# Shaping a minibinder against an anti-sigma factor antagonist

The target is an anti-sigma factor antagonist from Streptomycetaceae, or possibly one domain of it. The binding site is mostly helical, with nonpolar residues such as L61, V65, L94 and L97 bordered by polar ones such as H26, R29, H62 and R69.

Target sequence: MEQTLAVTLDQRGGLTVLTLVGDIDHDTRPLLDGLLTRLPDPPGRIRVDMRGVPFMDSAGLHFLVELRRRQTTSGADVPTLVGVQEQPAGVLQLSGLDALLGIAA

The binder has 79 residues and three helices, and each step modifies the current lead, the best design so far. All structures and outcomes here are model predictions, not experimental results.

Starting binder: MSDKELAEEIFEEARESIKRAEEAGDLEKEEEALQLYYDLLDELIETASEEYIKKIYKEAKDMISVALKKVREKKEREQ

Modelled complex:
């Protein structure tokens, strides 16, 4: 893959922090798919740290919907997003998914 | 919430997204939002495991497609 997205998974008690650094698009989507398979089962609380994400497209939205779906299936709380930059925030707002995903300010 | 309830909420958000885009009055932003949602729904259709879930997303995608065509026709008339 020519584009780089770094994904990190850290657990802190009952909280799993997913740290994403780089662009989220169709080229980097397989890294996010892999991340979903590494989530604890059953899941606890999830925080997605997007401070390092300057760009995302529909692949980012798809990941977030899939992440919420996994939480819902397990009866866990919806994920929270932190550090959302201007472009990804605009994508969430344009799609209306910021409300659906329960974004924490 | 079940997978069906999530898909139904996404369908309703797609409908609300069309309405908000029309109310904004900016054809470029309206087209951008509709295209983004189209691509999202396409991906959701590909990854949904149940046929009835795919149908909900397909109906939403059809609705978005109609709205997208209308926006593109308006842009041509205004150029």
């Amino acid at each position: 893959m020519e584009q780089t997205l770094a994904v990190t998974l850290d657990q802190r008690g009952g909280l799993t922090v997913l740290t994403l650094v780089g662009d989220i698009d169709h080229d980097t989507r397989p890294l996010l798919d892999g991340l979903l398979t590494r989530l604890p089962d059953p899941p606890g609380r999830i925080r997605v740290d997007m401070r390092g994400v300057p760009f995302m497209d529909s692949a980012g939205l798809h990941f977030l919907v899939e992440l919420r779906r996994r939480q819902t299936t397990s009866g866990a709380d919806v994920p929270t997003l932190v550090g959302v930059q201007e472009q990804p925030a605009g994508v969430l707002q344009l799609s209306g998914l910021d409300a659906l995903l329960g974004i924490a300010a | 919430m079940s997978d069906k309830e999530l898909a139904e909420e996404i369908f309703e958000e797609a409908r609300e997204s069309i309405k908000r885009a029309e109310e904004a009055g900016d054809l470029e932003k309206e087209e951008e939002a509709l295209q983004l949602y189209y691509d999202l729904l396409d991906e959701l259709i590909e990854t949904a495991s149940e046929e009835y879930i795919k149908k909900i997303y397909k109906e939403a995608k059809d609705m978005i497609s109609v709205a997208l065509k209308k926006v593109r026709e308006k842009k041509e008339r205004e150029q």

## S to E at position 2, E to H at 9, E to P at 13

Binder E9 rests on target L100 and binder E13 on target G96, while S2 has no steady partner. The variant's predicted grip loosens sharply, and the starting design remains the lead. No reliable bound structure emerges. Proline lacks the backbone NH that a helix needs for hydrogen bonding, so it may disrupt helix 1.

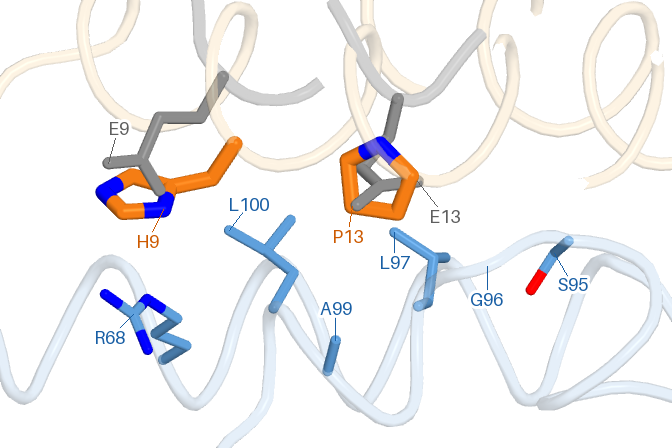
E to P at 13 and E to H at 9, overlaid on the earlier pose near target G96 and L100, with old side chains gray, new ones orange and target residues blue. The close-ups each come from a single predicted structure, whose polar contacts are dashed; only those that persist from model to model count as bonds in the text.

## A to V at position 33, D to N at 39, E to K at 43

Binder A33 meets target L94, D39 grazes target S58, and E43 hydrogen-bonds to target H26 and S58 while touching H62. With these substitutions, binding is expected to fall steeply, so they are dropped. The model cannot place the variant with confidence. Lysine near target R29 may be repelled, though valine could also crowd its neighbors.

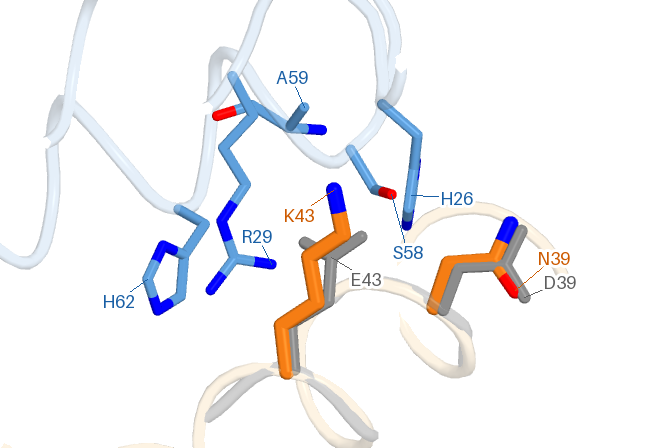
E to K at 43 and D to N at 39, overlaid on the earlier pose near target H26, R29 and S58.

## E to A at position 9, I to F at 10, R to L at 20, E to D at 32

Binder E9, I10 and E32 contact target L100, V65 and L94, respectively, and binder R20 skims target Q93 through G96. The substitutions greatly reduce predicted affinity and are discarded. The bound arrangement becomes uncertain, leaving no contacts to interpret. One possibility is that the rigid phenylalanine ring fits poorly at position 10.

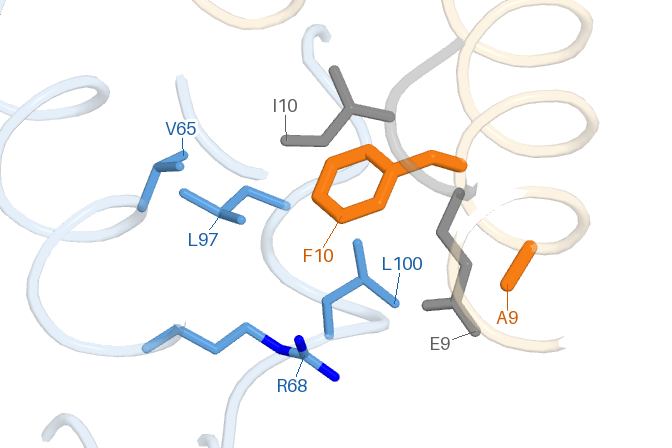
I to F at 10 and E to A at 9, with target V65, R68 and L100.

## L to P at position 40, T to V at 47

Binder L40 lies against target L61 and H62, and binder T47 hydrogen-bonds to that histidine. This pair is a major setback for modelled binding and is not kept. No dependable complex is predicted. Proline probably distorts helix 2 in the middle of the interface, and valine lacks threonine's hydrogen-bonding hydroxyl.

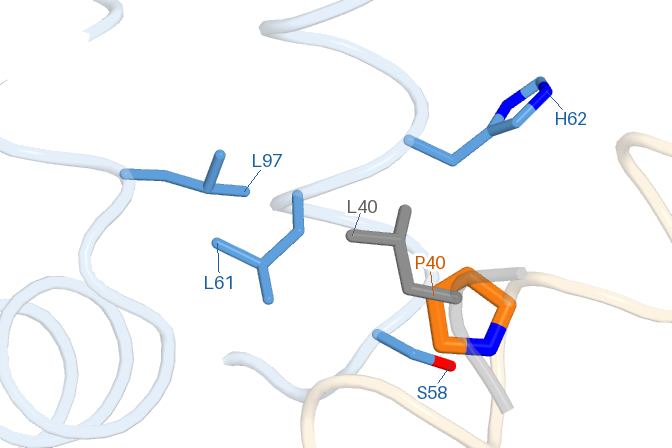
L to P at 40, overlaid on the earlier pose beside target L61 and H62.

## M to F at position 1, L to F at 6, E to R at 43

Binder M1 touches target R68 and T72, L6 touches target R69, and E43 holds its hydrogen bonds to target H26 and S58. Following these substitutions, the binder is predicted to bind far less tightly, and the lead is unchanged.

Binder F1 retains only target T72, while F6 spreads over target V65, R68 and R69. Binder R43 forms a salt bridge with target D33, but loses the original hydrogen bonds and presses against target R29. Repulsion between the arginines is a plausible cause, consistent with the earlier lysine variant.

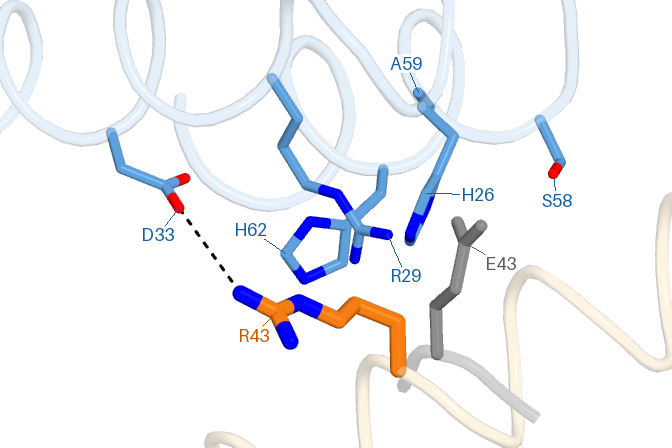
E to R at 43, with target R29, D33 and H62.

## M to F at position 1, L to P at 6, L to F at 40, E to R at 43

Binder M1 and L6 cover target R68, R69 and T72, while binder L40 and E43 meet target H26, S58, L61 and H62. The variant is likely to bind much less avidly than the current lead and is set aside. Its placement is unresolved. A helix proline, a bulkier central residue and a positive charge near target R29 could each contribute.

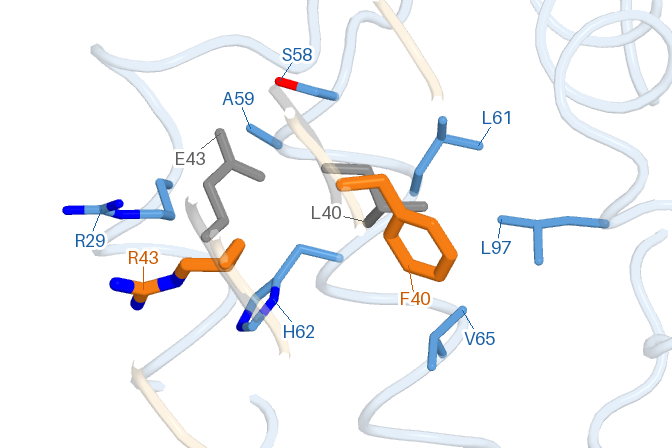
E to R at 43 and L to F at 40, with target R29, L61 and H62.

## L to F at position 6, E to M at 43

Binder L6 contacts only target R69, and binder E43 sits against target S58 and H62, hydrogen-bonded to H26 and S58. The variant's predicted grip tightens, and it becomes the current lead.

Binder F6 now reaches target V65, R68, R69 and L100. Binder M43 gives up the hydrogen bonds but nestles against target R29, S58, A59 and H62. Flexible, uncharged methionine can presumably fill this space without repelling arginine. F6 also appeared in a much weaker variant, so its advantage depends on its companions, if it has one alone.

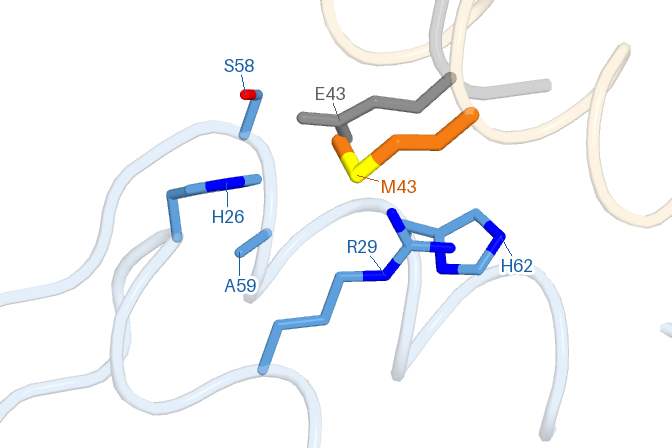
E to M at 43, among target H26, R29, S58, A59 and H62.

## I to L at position 10, E to M at 32, Y to W at 37, D to E at 62

Binder I10 now touches target L100, and E32 touches target L94. Binder Y37 contacts target S95 and L97 and hydrogen-bonds to the S95 backbone, while binder D62 has no lasting target contact. With all four substitutions, binding is expected to increase, and they are carried forward.

Binder L10 spans target V65 and L100, and M32 gives target L94 a nonpolar neighbor. Binder W37 preserves the backbone hydrogen bond and the L97 contact, while E62 stays off the interface. Better hydrophobic matching probably helps, but no single substitution can take the credit.

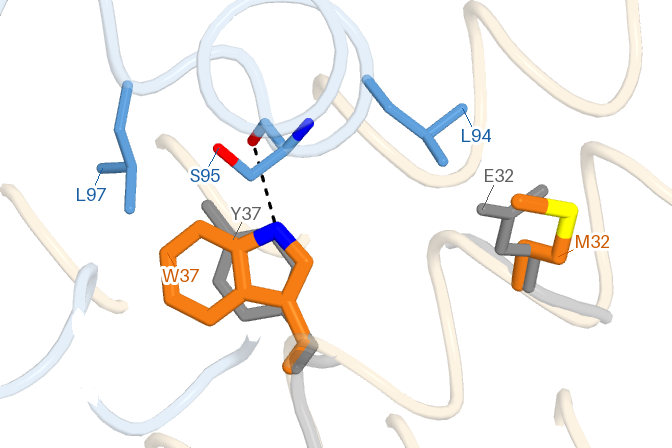
Y to W at 37 and E to M at 32, with target L94, S95 and L97.

## E to D at position 50, K to R at 74

Neither binder E50, in a loop, nor K74, in helix 3, steadily touches the target. The substitutions are roughly neutral for predicted affinity and are not adopted. Both replacements keep their charge and stay clear of the target, which probably explains the result. A hydrogen bond from binder T47 to target E66 disappears without apparent cost.

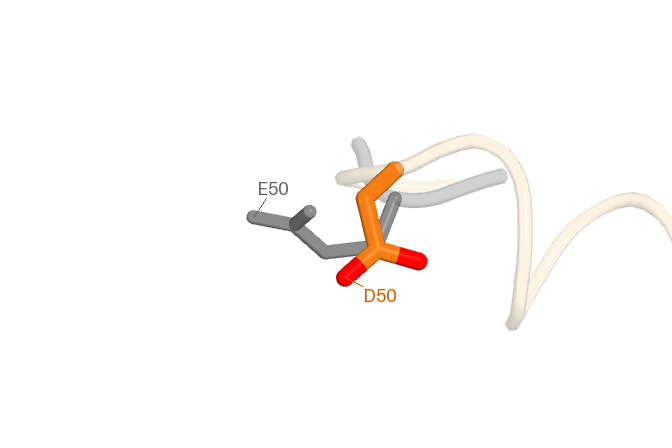
E to D at 50, with no target residue close enough to draw.

## L to S at position 36, D to P at 39, L to H at 40

Binder L36 covers target S58, L61, V91 and L94, and L40 covers target L61, H62 and V65. Binder D39 only brushes target S58. These substitutions are a severe setback for modelled binding, and the lead stands. No credible binding position is found. Two central leucines become polar and proline enters their helix, so both packing and fold may suffer.

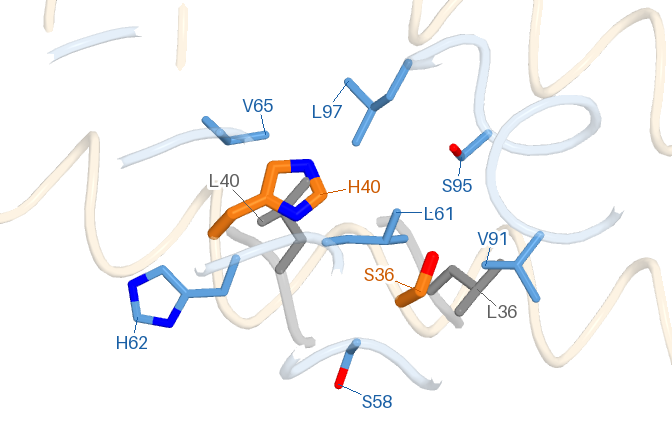
L to H at 40 and L to S at 36, with target L61, V65 and V91.

## D to A at position 3, L to F at 10, K to E at 29, M to Y at 32

Binder D3 forms a salt bridge with target R69, and L10 contacts target V65 and L100. Binder M32 rests on target L94, which K29 grazes. After these substitutions, the binder is predicted to bind much less tightly, so none is retained.

Binder A3 cannot form the salt bridge. F10 and Y32 keep their predecessors' partners, and binder E29 gains target L94 as L36 loses it. The missing charge pair or awkward aromatic bulk may be responsible, but the contacts do not settle it.

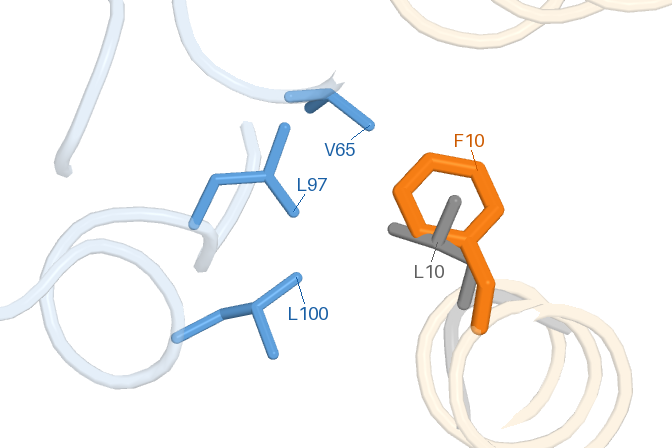
L to F at 10, with target V65, L97 and L100.

## R to K at position 20, K to R at 29

Binder R20 lightly touches target S95 and G96, and binder K29 lightly touches target L94. The variant is likely to bind about as well as the current lead, which stays in place. Binder K20 loses its slight contact, while the new arginine settles on target L94. These peripheral positions appear to accept either positive residue.

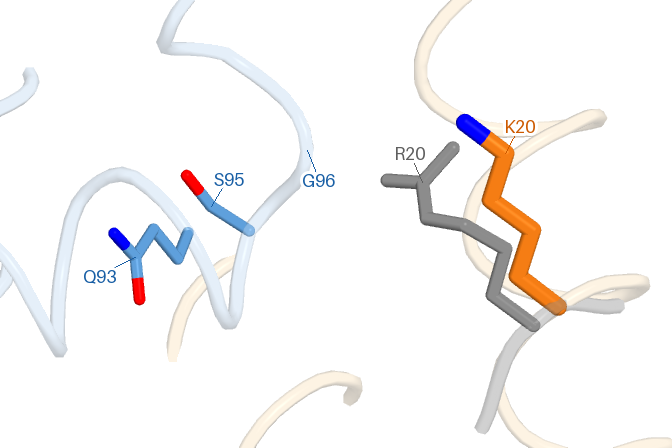
R to K at 20, near target Q93, S95 and G96.

## E to T at position 13, M to I at 32, E to D at 50

Binder E13 lies against target L97 and M32 against target L94, with E50 off the interface. The predicted grip neither tightens nor loosens appreciably, and the lead is retained. Binder T13 shifts to target G96, I32 scarcely reaches target L94, and D50 remains apart. Binder T47 also loses its hydrogen bond to target H62. These contacts seem individually dispensable, unless small gains offset them.

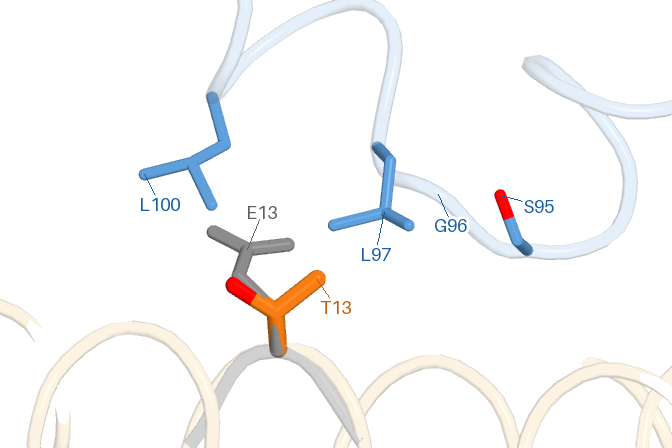
E to T at 13, with target G96, L97 and L100.

## M to S at position 1, R to Q at 20, D to F at 39, T to A at 47

Binder M1 touches target T72, and T47 hydrogen-bonds to target H62 and E66. Binder R20 skims target S95 and G96, as D39 does target S58. Binding is expected to stay about level, and the substitutions are not carried forward.

Binder S1, F39 and A47 make only glancing contacts, Q20 makes no steady one, and L44 gains target E66. The T47 hydrogen bonds thus look inessential, which points toward proline as the main problem in the earlier pairing of P40 with V47.

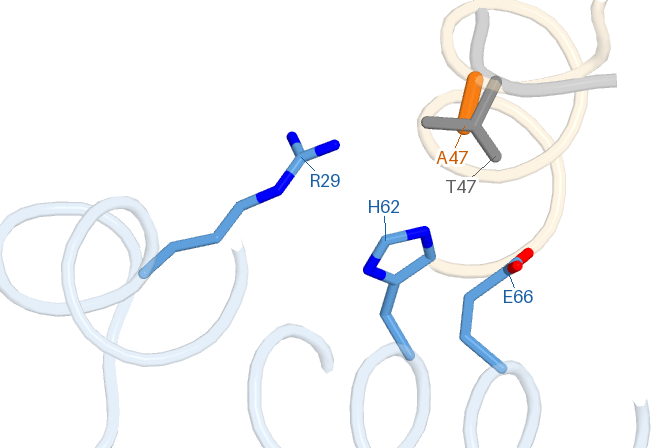
T to A at 47, with target R29, H62 and E66.

## E to L at position 13, A to V at 21, D to G at 39

Binder E13 touches target L97, A21 has no steady target partner, and D39 grazes target S58. Together, the substitutions enhance predicted affinity and give a new lead.

Binder L13 contacts target L97 and L100, V21 reaches target L94, and G39 remains marginal. Binder R20 gains a hydrogen bond to the target Q93 backbone, while L36 and L40 lose some partners and L40 gains target L97. Covering the target's leucines with nonpolar side chains is a likely benefit, although the three effects cannot be separated.

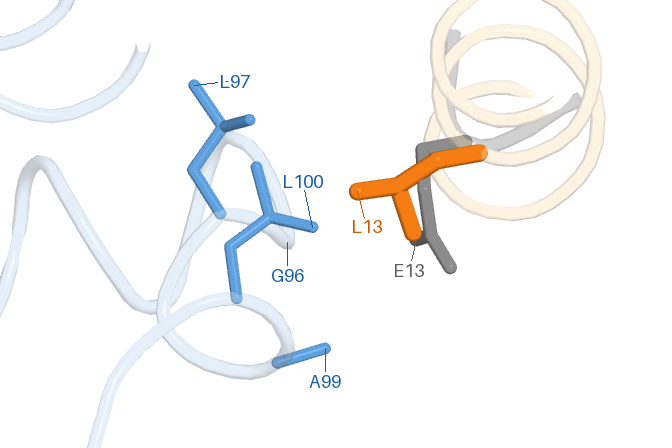
E to L at 13, with target G96, L97 and L100.

## L to G at position 36, G to A at 39

Binder L36 sits on target L61 and V91, while G39 is at the fringe of target S58. The pair is a setback for modelled binding and is dropped. Both new residues merely brush target S58, and binder V21 loses target L94. Since position 39 has tolerated very different side chains, the likelier cause is the gap that glycine leaves at 36.

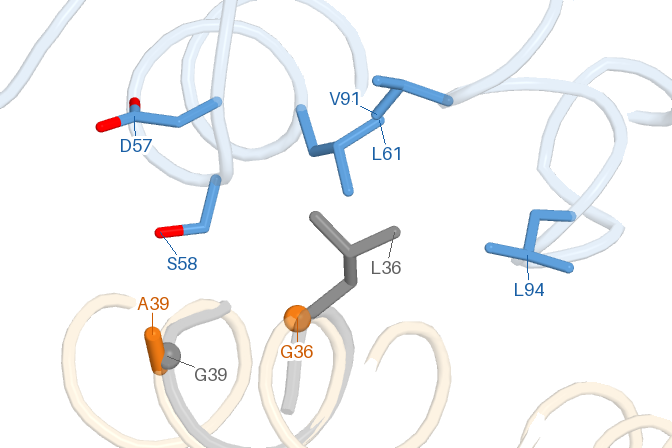
L to G at 36 and G to A at 39, with target S58, L61 and V91.

## M to A at position 1, L to Y at 10, L to G at 36

Binder M1 contacts target T72, L36 contacts target L61 and V91, and L10 now only grazes target V65, L97 and L100. Following these substitutions, the binder is predicted to bind far less tightly, and the lead holds.

Binder A1 and G36 make little contact. Binder Y10 presses on all three of leucine's neighbors and hydrogen-bonds to target R68, but F6 loses target V65 and R68. The tyrosine may displace F6, compounding the gap at 36.

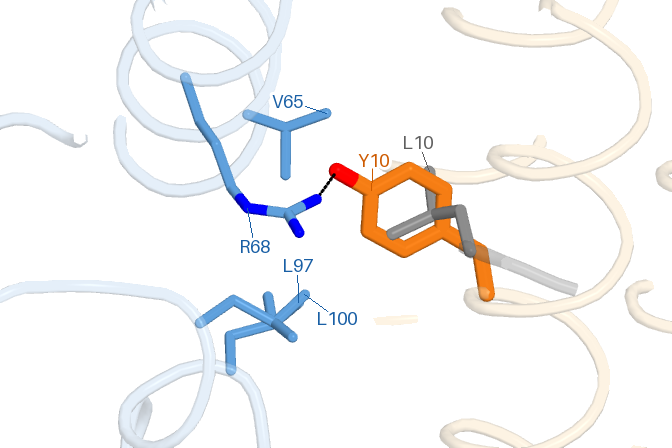
L to Y at 10, with target V65, R68, L97 and L100.

## What the predictions favor

The best design is the lead that acquired L13, V21 and G39, and it also carries F6, L10, M32, W37, M43 and E62. It is predicted to bind far better than the starting design, with a confidently modelled interface.

Final binder: MSDKEFAEELFELARESIKRVEEAGDLEKEEMALQLWYGLLDMLIETASEEYIKKIYKEAKEMISVALKKVREKKEREQ

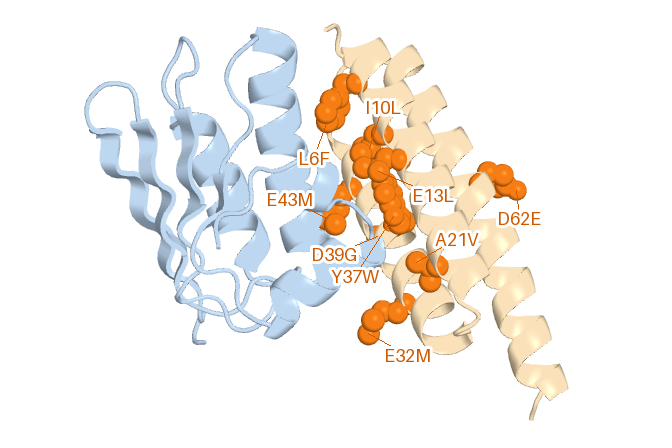
The final complex, with the target pale blue, the binder pale orange and side chains that differ from the start as orange spheres.

The predictions favor a broad nonpolar face across binder helices 1 and 2. At its center, binder L36, L40 and L44 cover target L61, H62, V65, V91 and L97. Binder L13 meets target L97 and L100, while V21, M32 and A33 surround target L94. Aromatic rings suit binder position 6, against target V65, R68 and R69, and position 37, where tryptophan also hydrogen-bonds to the target S95 backbone. Position 43 favors flexible, neutral methionine beside target R29.

Polar contacts line the rim, including salt bridges from binder D3 to target R69 and from binder E46 to target R29. Binder positions 1, 20, 39 and 47 appear more forgiving.

Although every substitution was tested alongside others, the predictions consistently disfavor proline in the binding helices, positive charge at binder position 43, aromatic rings at 10, and replacing the central leucines at 36 and 40.